User: What surface does this minibinder cover on its target, the DUF362 domain-containing protein from Sutterella?

Target: MGERFWRQPPAYATHIAEIRSQGVDFAPVDVLDRAERPEDYVKLPIPDGANLKEIEVCRAMLEDYGGIVVLTNFKIPSFAGYTGAVKNIGIGLASPDGKAPVHEPGYQRSEAFFTNLADAVKGIKARMGRKMIAISILSNIHAEPFGGAAPKTGNLGIIGSLDPVAADQAACDLIWQLPSHTAQRQPIDQKIDSGWLQLEKLAAVGAGSRIYHRTGV

Starting binder: SRVYTLEADGSMEERAKAASEVAEEIAKDNGFNLKVFFVKDGKDILYLYITDPDGEKFAVLMDDDDDDDD

A model of the two together, with the target as the first chain:
Amino acid sequence: MGERFWRQPPAYATHIAEIRSQGVDFAPVDVLDRAERPEDYVKLPIPDGANLKEIEVCRAMLEDYGGIVVLTNFKIPSFAGYTGAVKNIGIGLASPDGKAPVHEPGYQRSEAFFTNLADAVKGIKARMGRKMIAISILSNIHAEPFGGAAPKTGNLGIIGSLDPVAADQAACDLIWQLPSHTAQRQPIDQKIDSGWLQLEKLAAVGAGSRIYHRTGV
Amino acid sequence: SRVYTLEADGSMEERAKAASEVAEEIAKDNGFNLKVFFVKDGKDILYLYITDPDGEKFAVLMDDDDDDDD
């Protein structure tokens, strides 16, 4: 048994019951990460991947659904610098075992991590095509997403795109353009700068564009 | 690439409605035929349920906390 990096999900039935107990009873609920058998997962090729040549994902995501809305609460954690649509795709859609290659080597924020993440997103986007819509909510963004008295950005609105790289770029740009360069906002700016490689690496592998046109809704 | 934006500075319900409007605008502009239902549980958790009236199912991938360390 190798060293675990991520928490194992609860059993499928237990997970479903917990979601329903929270009031989610208005629609069918499914948990894609079933983790029960090898056939619950499938490996996707990554065309011209820089480090990763494949990414293991949950089979149900590909076979039971024709499209995905990636719904993100935009965050500024220490490890990735920011959490947006790109990370939710490349790590969130990976199977439990598929997450490990993304973090190799060493489970550290590194150029390798960001390159691996970009490869994973490229493979997933290639399979899903245009049926992947990123919707990001920029609401009271915290420098410390798990609590504390960290500075908040206030409510900055909703960002959406078919291009998760463009969505993440626009979110970072919006936060960067706030009068957030005061000392109270400096930790947020430093974290976004440290996560900039997510955008660079995804653009470099052709998984999306850092250039975008803004449309008000 | 095109990025859609909508200001939403009110309650969780107002933000959920704004998220639905952005998703529907993207769908309209790109030929998707989506219906978007937003659902809130009473905390900061936002759930969206999306259907394609032409019968295609859409999953909603909700926020993943992996690597969201202190």
């Amino acid at each position: 048994m190798g060293e675990r990096f991520w928490r194992q999900p609860p059993a499928y039935a237990t997970h479903i019951a917990e979601i329903r107990s929270q009031g989610v009873d208005f629609a069918p609920v499914d948990v894609l990460d079933r983790a029960e058998r090898p056939e619950d997962y499938v490996k996707l090729p990554i065309p011209d991947g820089a480090n990763l040549k494949e990414i293991e994902v949950c089979r149900a995501m590909l076979e039971d659904y024709g499209g995905i809305v990636v719904l993100t609460n935009f965050k500024i954690p220490s490890f990735a610098g920011y959490t947006g649509a790109v990370k939710n795709i490349g790590i969130g859609l990976a199977s439990p075992d598929g997450k490990a290659p993304v973090h190799e080597p060493g489970y550290q924020r590194s150029e390798a991590f960001f390159t691996n993440l970009a490869d994973a997103v490229k493979g997933i986007k290639a399979r899903m095509g245009r049926k992947m819509i990123a919707i990001s909510i920029l609401s009271n963004i915290h420098a410390e997403p798990f609590g504390g008295a960290a500075p908040k950005t206030g409510n900055l609105g909703i960002i959406g795109s078919l291009d998760p790289v463009a969505a993440d770029q626009a979110a970072c740009d919006l936060i960067w353009q706030l009068p957030s360069h005061t000392a109270q906002r400096q930790p947020i700016d430093q974290k976004i700068d440290s996560g900039w490689l997510q955008l660079e690496k995804l653009a470099a592998v052709g998984a999306g564009s850092r250039i975008y046109h803004r449309t008000g809704v | 690439s095109r990025v859609y934006t909508l200001e939403a500075d009110g309650s969780m319900e107002e933000r959920a409605k704004a998220a639905s409007e952005v998703a529907e605008e993207i769908a309209k502009d790109n030929g998707f035929n989506l219906k978007v239902f937003f659902v809130k549980d009473g905390k900061d958790i936002l759930y969206l349920y999306i259907t394609d009236p032409d019968g295609e199912k859409f999953a909603v991938l909700m926020d993943d906390d992996d690597d969201d360390d202190d």

Advisor: It covers a largely hydrophobic stretch of the target's β-sheet. The binder's first strand pairs with target strands around Gly160 and Thr215, and its fourth strand runs along target Gly67 to Leu71. Its first helix lies over target Ile133, Ile135 and Ile158, while its aspartate tail reaches several lysines. Every structure and outcome here is computed, and none is measured. Each step is compared with the parent, the best design so far.

User: True or false: Leu61Val with Met62Arg strengthens predicted binding.

Advisor: False; it is essentially unchanged, so the parent stays. On the fourth strand, Val61 keeps the backbone hydrogen bonds to target Val69 and Leu71 and still touches Leu93, trading Val70 and Asn88 for Ile68. Binder residue 62 only grazes target Leu71 either way. The preserved strand pairing may explain the tolerance.

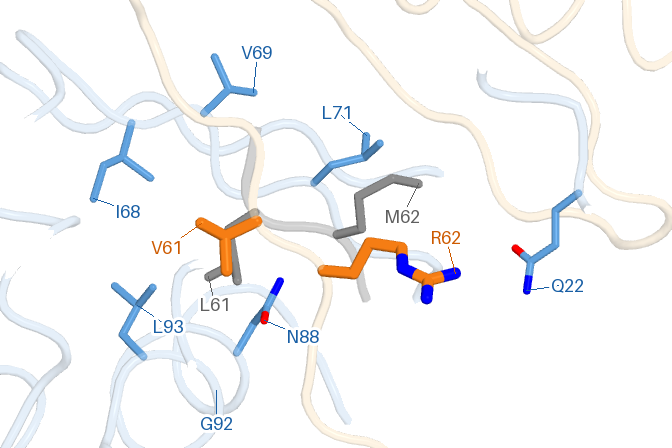
Leu61Val and Met62Arg near target Ile68, Leu71 and Leu93, with old side chains gray, new ones orange and target residues blue. The close-ups each come from a single predicted structure, whose polar contacts are dashed; some don't hold up in repeat predictions, and the text doesn't count them.

User: Does Phe58Trp represent an improvement in predicted binding?

Advisor: Yes, an improvement, and it becomes the parent. On the fourth strand, phenylalanine rests against target Gly67 and Ile68. Tryptophan keeps those contacts and also reaches Val69, Lys131 and Ile133. Its larger ring probably covers more nonpolar surface, bridging neighbouring target strands.

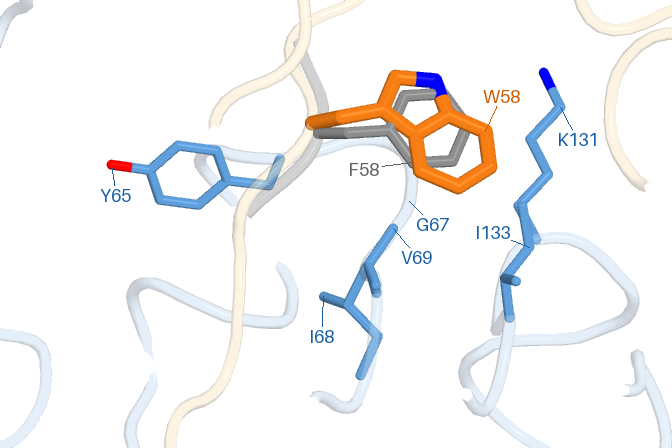
Phe58Trp with target Gly67, Ile68, Val69, Lys131 and Ile133.

User: Does Asp64Lys reduce the predicted affinity?

Advisor: No, it seems steady, and the parent stays. In the loop before the tail, Asp64 forms a salt bridge with target Lys99 and contacts Asn88 and Gly92. Lysine has no lasting target contact, though binder Asp68 gains a hydrogen bond to target His103. This acidic region may simply rearrange at little cost.

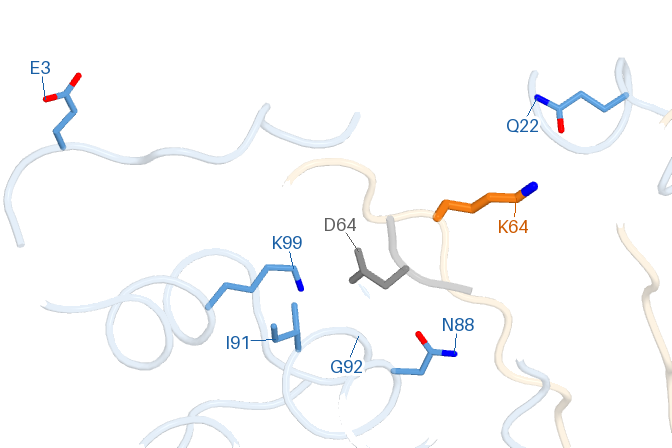
Asp64Lys with target Asn88, Gly92 and Lys99.

User: I need a binder at least as good as the parent. Does Arg2Val clear that bar?

Advisor: Yes, it is predicted to match the parent, without replacing it. Valine gives up arginine's hydrogen bond and packing with target Thr215 but keeps the backbone hydrogen bond to Ser161. At this first-strand position, the backbone seems to matter more than the side chain.

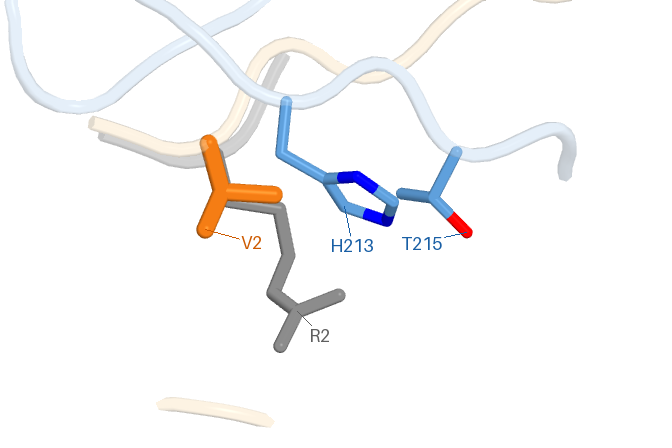
Arg2Val with target His213 and Thr215.

User: How does Ala59Leu fare?

Advisor: About equally in the prediction, so it is not kept. Leucine retains alanine's contact with target Tyr65 and its strand pairing with Gly67 and Val69, and adds Leu32. Meanwhile binder Leu46 loses target Leu71 and Ile137, which may offset the gain.

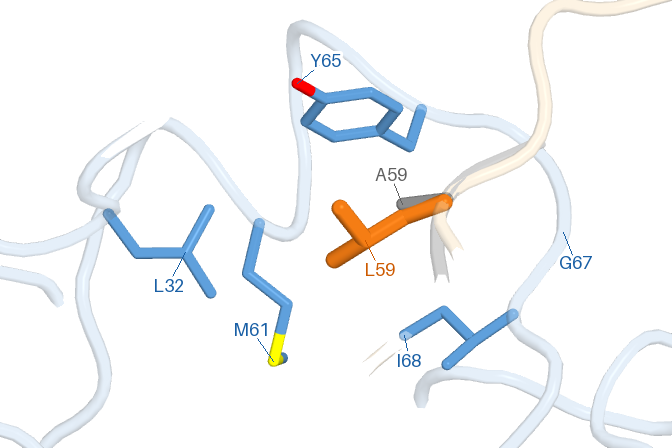
Ala59Leu with target Leu32, Tyr65 and Gly67.

User: Tighter or looser binding after Leu61Met?

Advisor: Neither, really, as modelled; the parent stays. Methionine keeps the strand pairing and target Leu93, exchanging Val70 for Ile68, Asn88 and Gly92. Together with the earlier valine, this suggests that the site accepts hydrophobic side chains of several shapes.

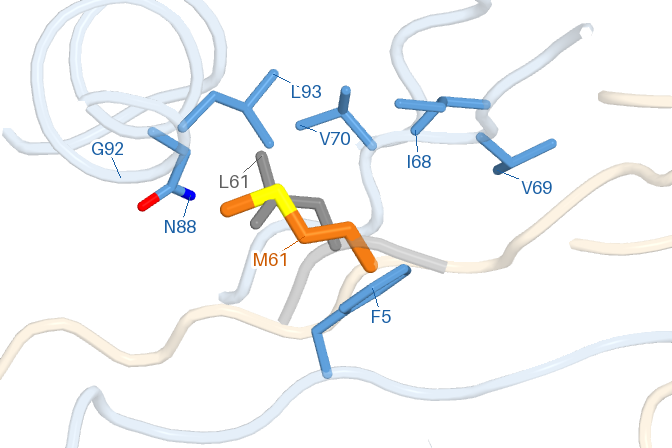
Leu61Met with target Ile68, Val70, Asn88, Gly92 and Leu93.

User: True or false: Val22Tyr with Ala59Tyr strengthens binding.

Advisor: False; predicted binding gets weaker, and both are dropped. In the first helix, Val22 nestles against target Ile135 and Ile158, whereas tyrosine leaves them and only skims Thr215 to Val217. Tyr59 adds contacts with target Leu32 and Asp30, including a hydrogen bond to the latter's backbone. The ring at 22 may be too bulky, but either edit could be responsible.

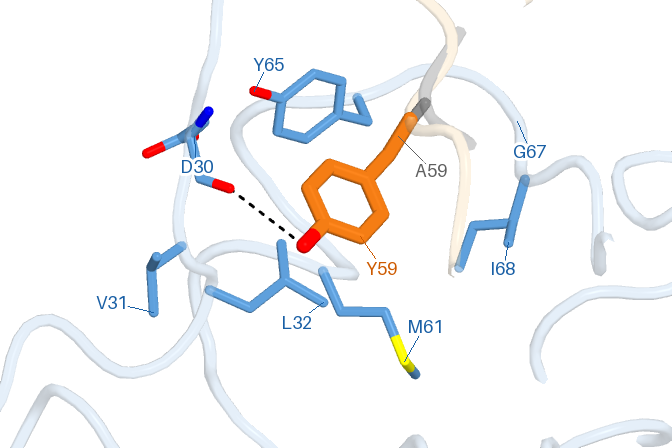
Ala59Tyr with target Asp30, Leu32 and Tyr65.

User: Is Arg2Val with Leu48Phe an improvement?

Advisor: Yes, a predicted improvement, and both edits enter the parent. Val2 again loses target Thr215. On the third strand, Phe48 keeps leucine's contact with target Leu71 and adds Phe5, near the target's N-terminus. Binder Met12 and Arg15 also meet Phe5, and Met12 touches Glu3. Since Arg2Val alone is neutral, Phe48 is the likelier cause, perhaps by completing a hydrophobic seat for that target ring.

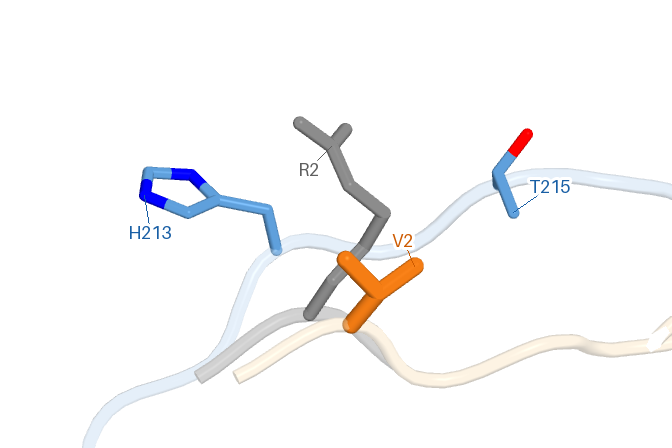
Arg2Val with target His213 and Thr215.

User: On this parent, does Ala59Leu reduce affinity?

Advisor: Yes, predicted affinity falls sharply, and the edit is rejected. Leucine again adds target Leu32 while keeping Tyr65 and the strand pairing, so local contacts do not explain the drop. Farther away, binder Met12 and Arg15 lose their hold on the target's N-terminal segment. The earlier parent lacks that hold, which may be why it tolerates the same edit.

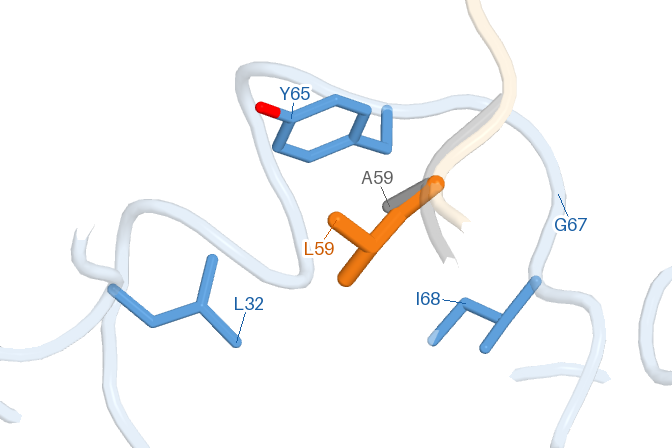
Ala59Leu with target Leu32, Tyr65, Gly67 and Ile68.

User: Does Val22Glu at least match the parent?

Advisor: No, it is predicted to fall far short. Glutamate still touches target Ile135 and Ile158 and hydrogen-bonds to the Gly160 backbone, but it loses Val217, as do binder Tyr4 and Glu25. Burying a charge among hydrophobic residues probably costs more than that bond repays. Valine stays.

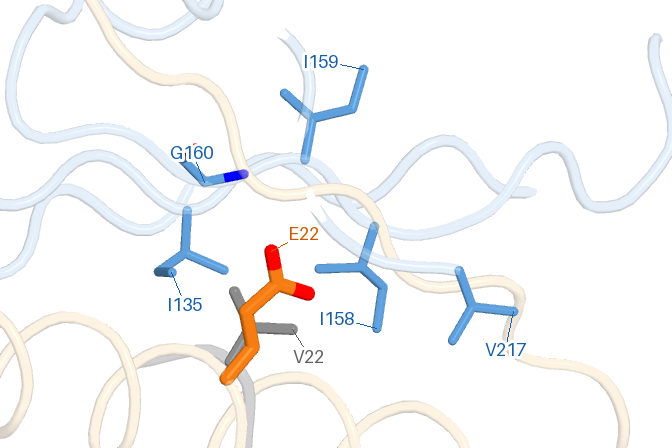
Val22Glu with target Ile135, Ile158, Gly160 and Val217.

User: How does Ala23Asn fare against the parent?

Advisor: It fares worse in the prediction and is dropped. Both residues touch target Ile135 from the first helix, but an isoleucine side chain offers asparagine's amide no hydrogen-bond partner. The larger, polar group may shift the helix, as binder Met12 and Arg15 lose target Phe5.

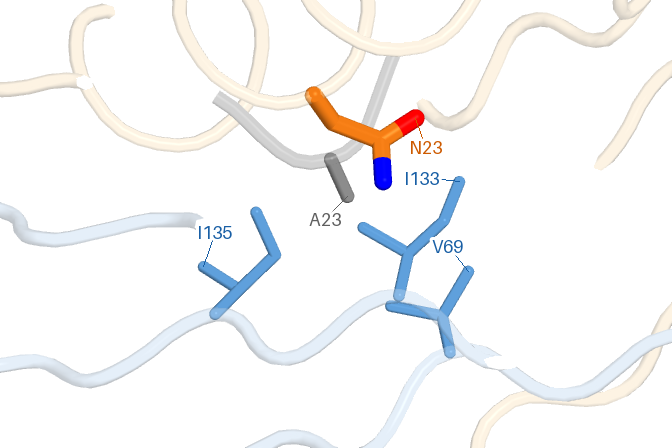
Ala23Asn with target Val69, Ile133 and Ile135.

User: Tighter or looser after Ala27Met?

Advisor: Much looser, by prediction, so alanine stays. Alanine hardly reaches target Ile133, whereas methionine presses against it, yet binder Met12 and Arg15 again lose the target's N-terminal segment. There may be too little room here for a long side chain, even a hydrophobic one.

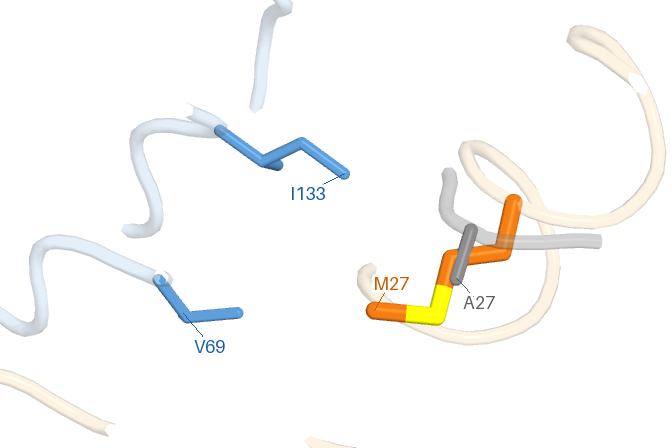
Ala27Met with target Val69 and Ile133.

User: True or false: Met12Ala with Lys57Arg strengthens binding.

Advisor: False; it is expected to weaken, and neither is kept. Shortening Met12 in the first helix removes its contacts with target Glu3 and Phe5. In the loop before the fourth strand, Arg57 keeps target Tyr65 and Gly66 but loses lysine's backbone pairing with Gly67. Either loss could matter.

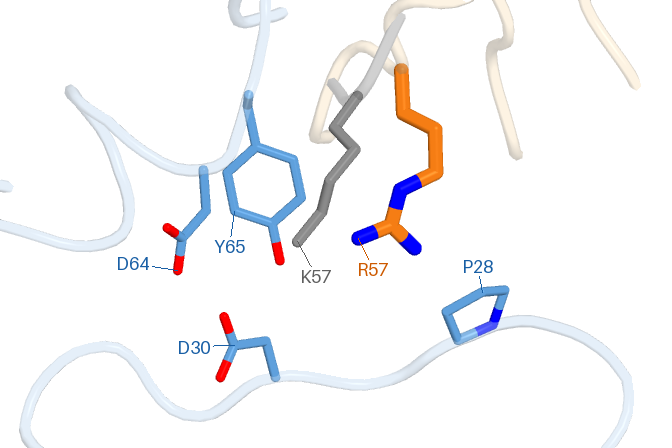
Lys57Arg with target Pro28, Asp30, Asp64 and Tyr65.

User: Does Glu7Leu with Ala59Leu improve on the parent?

Advisor: No, it is a large predicted regression, and the parent stays. Binder loop residue 7 only brushes target Gly157 as glutamate, and Leu156 and Gly157 as leucine. Leu59 again adds target Leu32, while binder Met12 and Arg15 lose Phe5. Ala59Leu alone does similar damage on this parent, so Glu7Leu evidently provides no rescue.

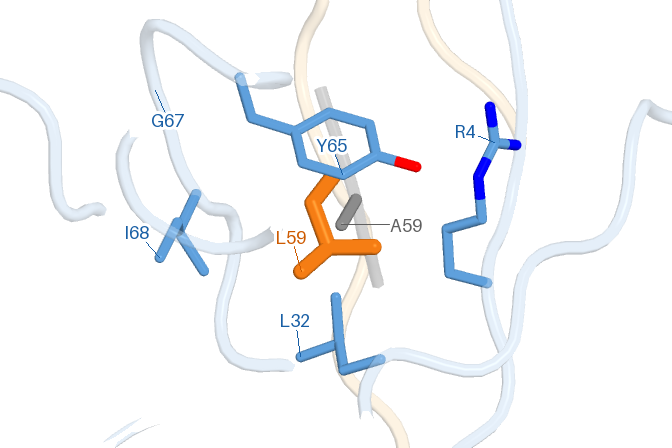
Ala59Leu with target Arg4, Leu32 and Tyr65.

User: Does Ala16Met with Met62Gln reduce affinity?

Advisor: Yes, predicted affinity decreases, so both are dropped. In this parent, Ala16 in the first helix touches target Phe5, and Met62 touches target Trp6. Met16 has no stable target contact, and Gln62 merely grazes Leu71. Both edits thus give up aromatic partners in the target's N-terminal segment, though their effects cannot be separated.

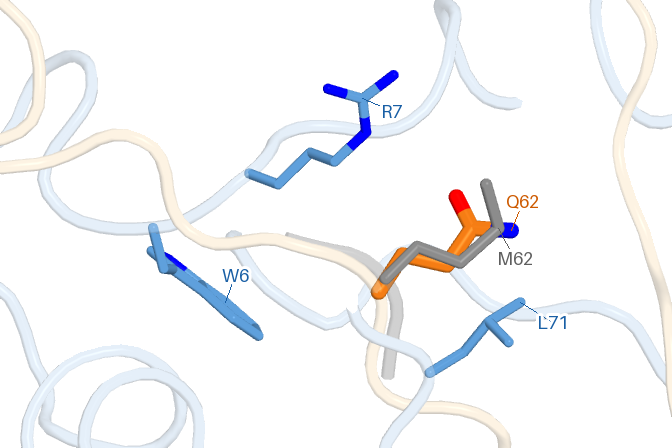
Met62Gln with target Trp6, Arg7 and Leu71.

User: I still need to match the parent. Does Tyr47Phe with Ile50Thr clear that bar?

Advisor: No, it falls short in the prediction and is not kept. On the third strand, Tyr47 lies against target His15 and Ile19, and Ile50 against Val69. Neither replacement keeps a steady target contact, and binder Met12 and Arg15 lose Phe5. Threonine probably suits a valine partner less well, but the missing tyrosine hydroxyl may also matter.

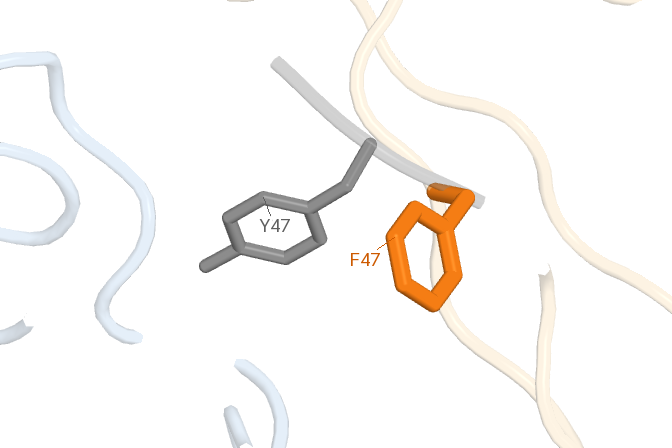
Tyr47Phe, with the old binder laid onto the new pose and no target residue near enough to draw.

User: Briefly, how does Phe32Leu with Tyr47Leu fare?

Advisor: It is predicted to fare worse, so the parent stays. In the loop after the first helix, Phe32 lies along target Arg130 and Lys131, while the smaller leucine only skims Arg130 and Ile133. Leu47 trades target His15 and Ile19 for Leu71, and the same Phe5 contacts disappear. Both rings may supply useful reach, though neither edit is tested alone.

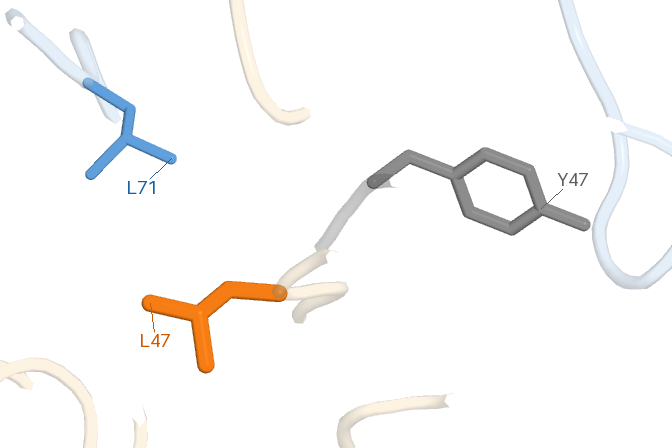
Tyr47Leu with target Leu71, the old binder laid onto the new pose.

User: Which design is best overall?

Advisor: The one carrying Arg2Val, Leu48Phe and Phe58Trp. It is predicted to bind far better than the start, with a confidently modelled interface.

Final binder: SVVYTLEADGSMEERAKAASEVAEEIAKDNGFNLKVFFVKDGKDILYFYITDPDGEKWAVLMDDDDDDDD

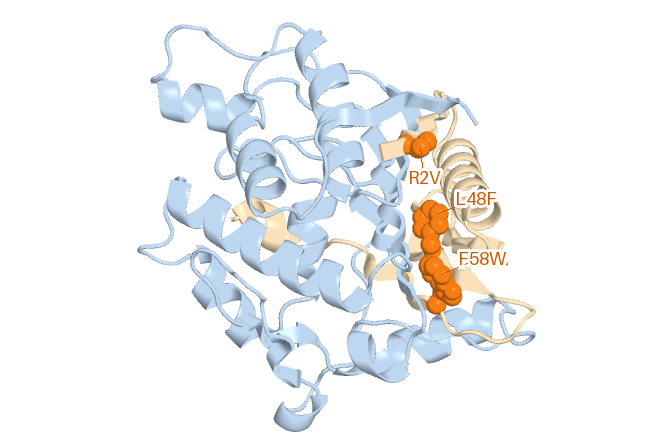
The whole final complex, with the target pale blue, the binder pale orange and side chains that differ from the start as orange spheres.

User: What does this target want from a binder?

Advisor: The predictions favor backbone pairing through the binder's first and fourth strands, reinforced by large aromatics: tryptophan at 58, reaching target Val69 and Ile133, and probably phenylalanine at 48, against target Phe5 and Leu71. On the helix, they favor small nonpolar residues, Val22, Ala23 and Ala27, over the target's isoleucines. Paired edits more tentatively support keeping binder Met12, Ala16 and Met62 against the target's N-terminal segment, along with Phe32, Tyr47 and Ile50. Binder positions 2, 61 and 64 look tolerant where tested.

They disfavor charge at binder position 22, a polar amide at 23, bulk at 27 and, in the final design, leucine at 59. An extra local contact is a poor guide by itself, because most setbacks from this design coincide with a loosened hold on target Phe5.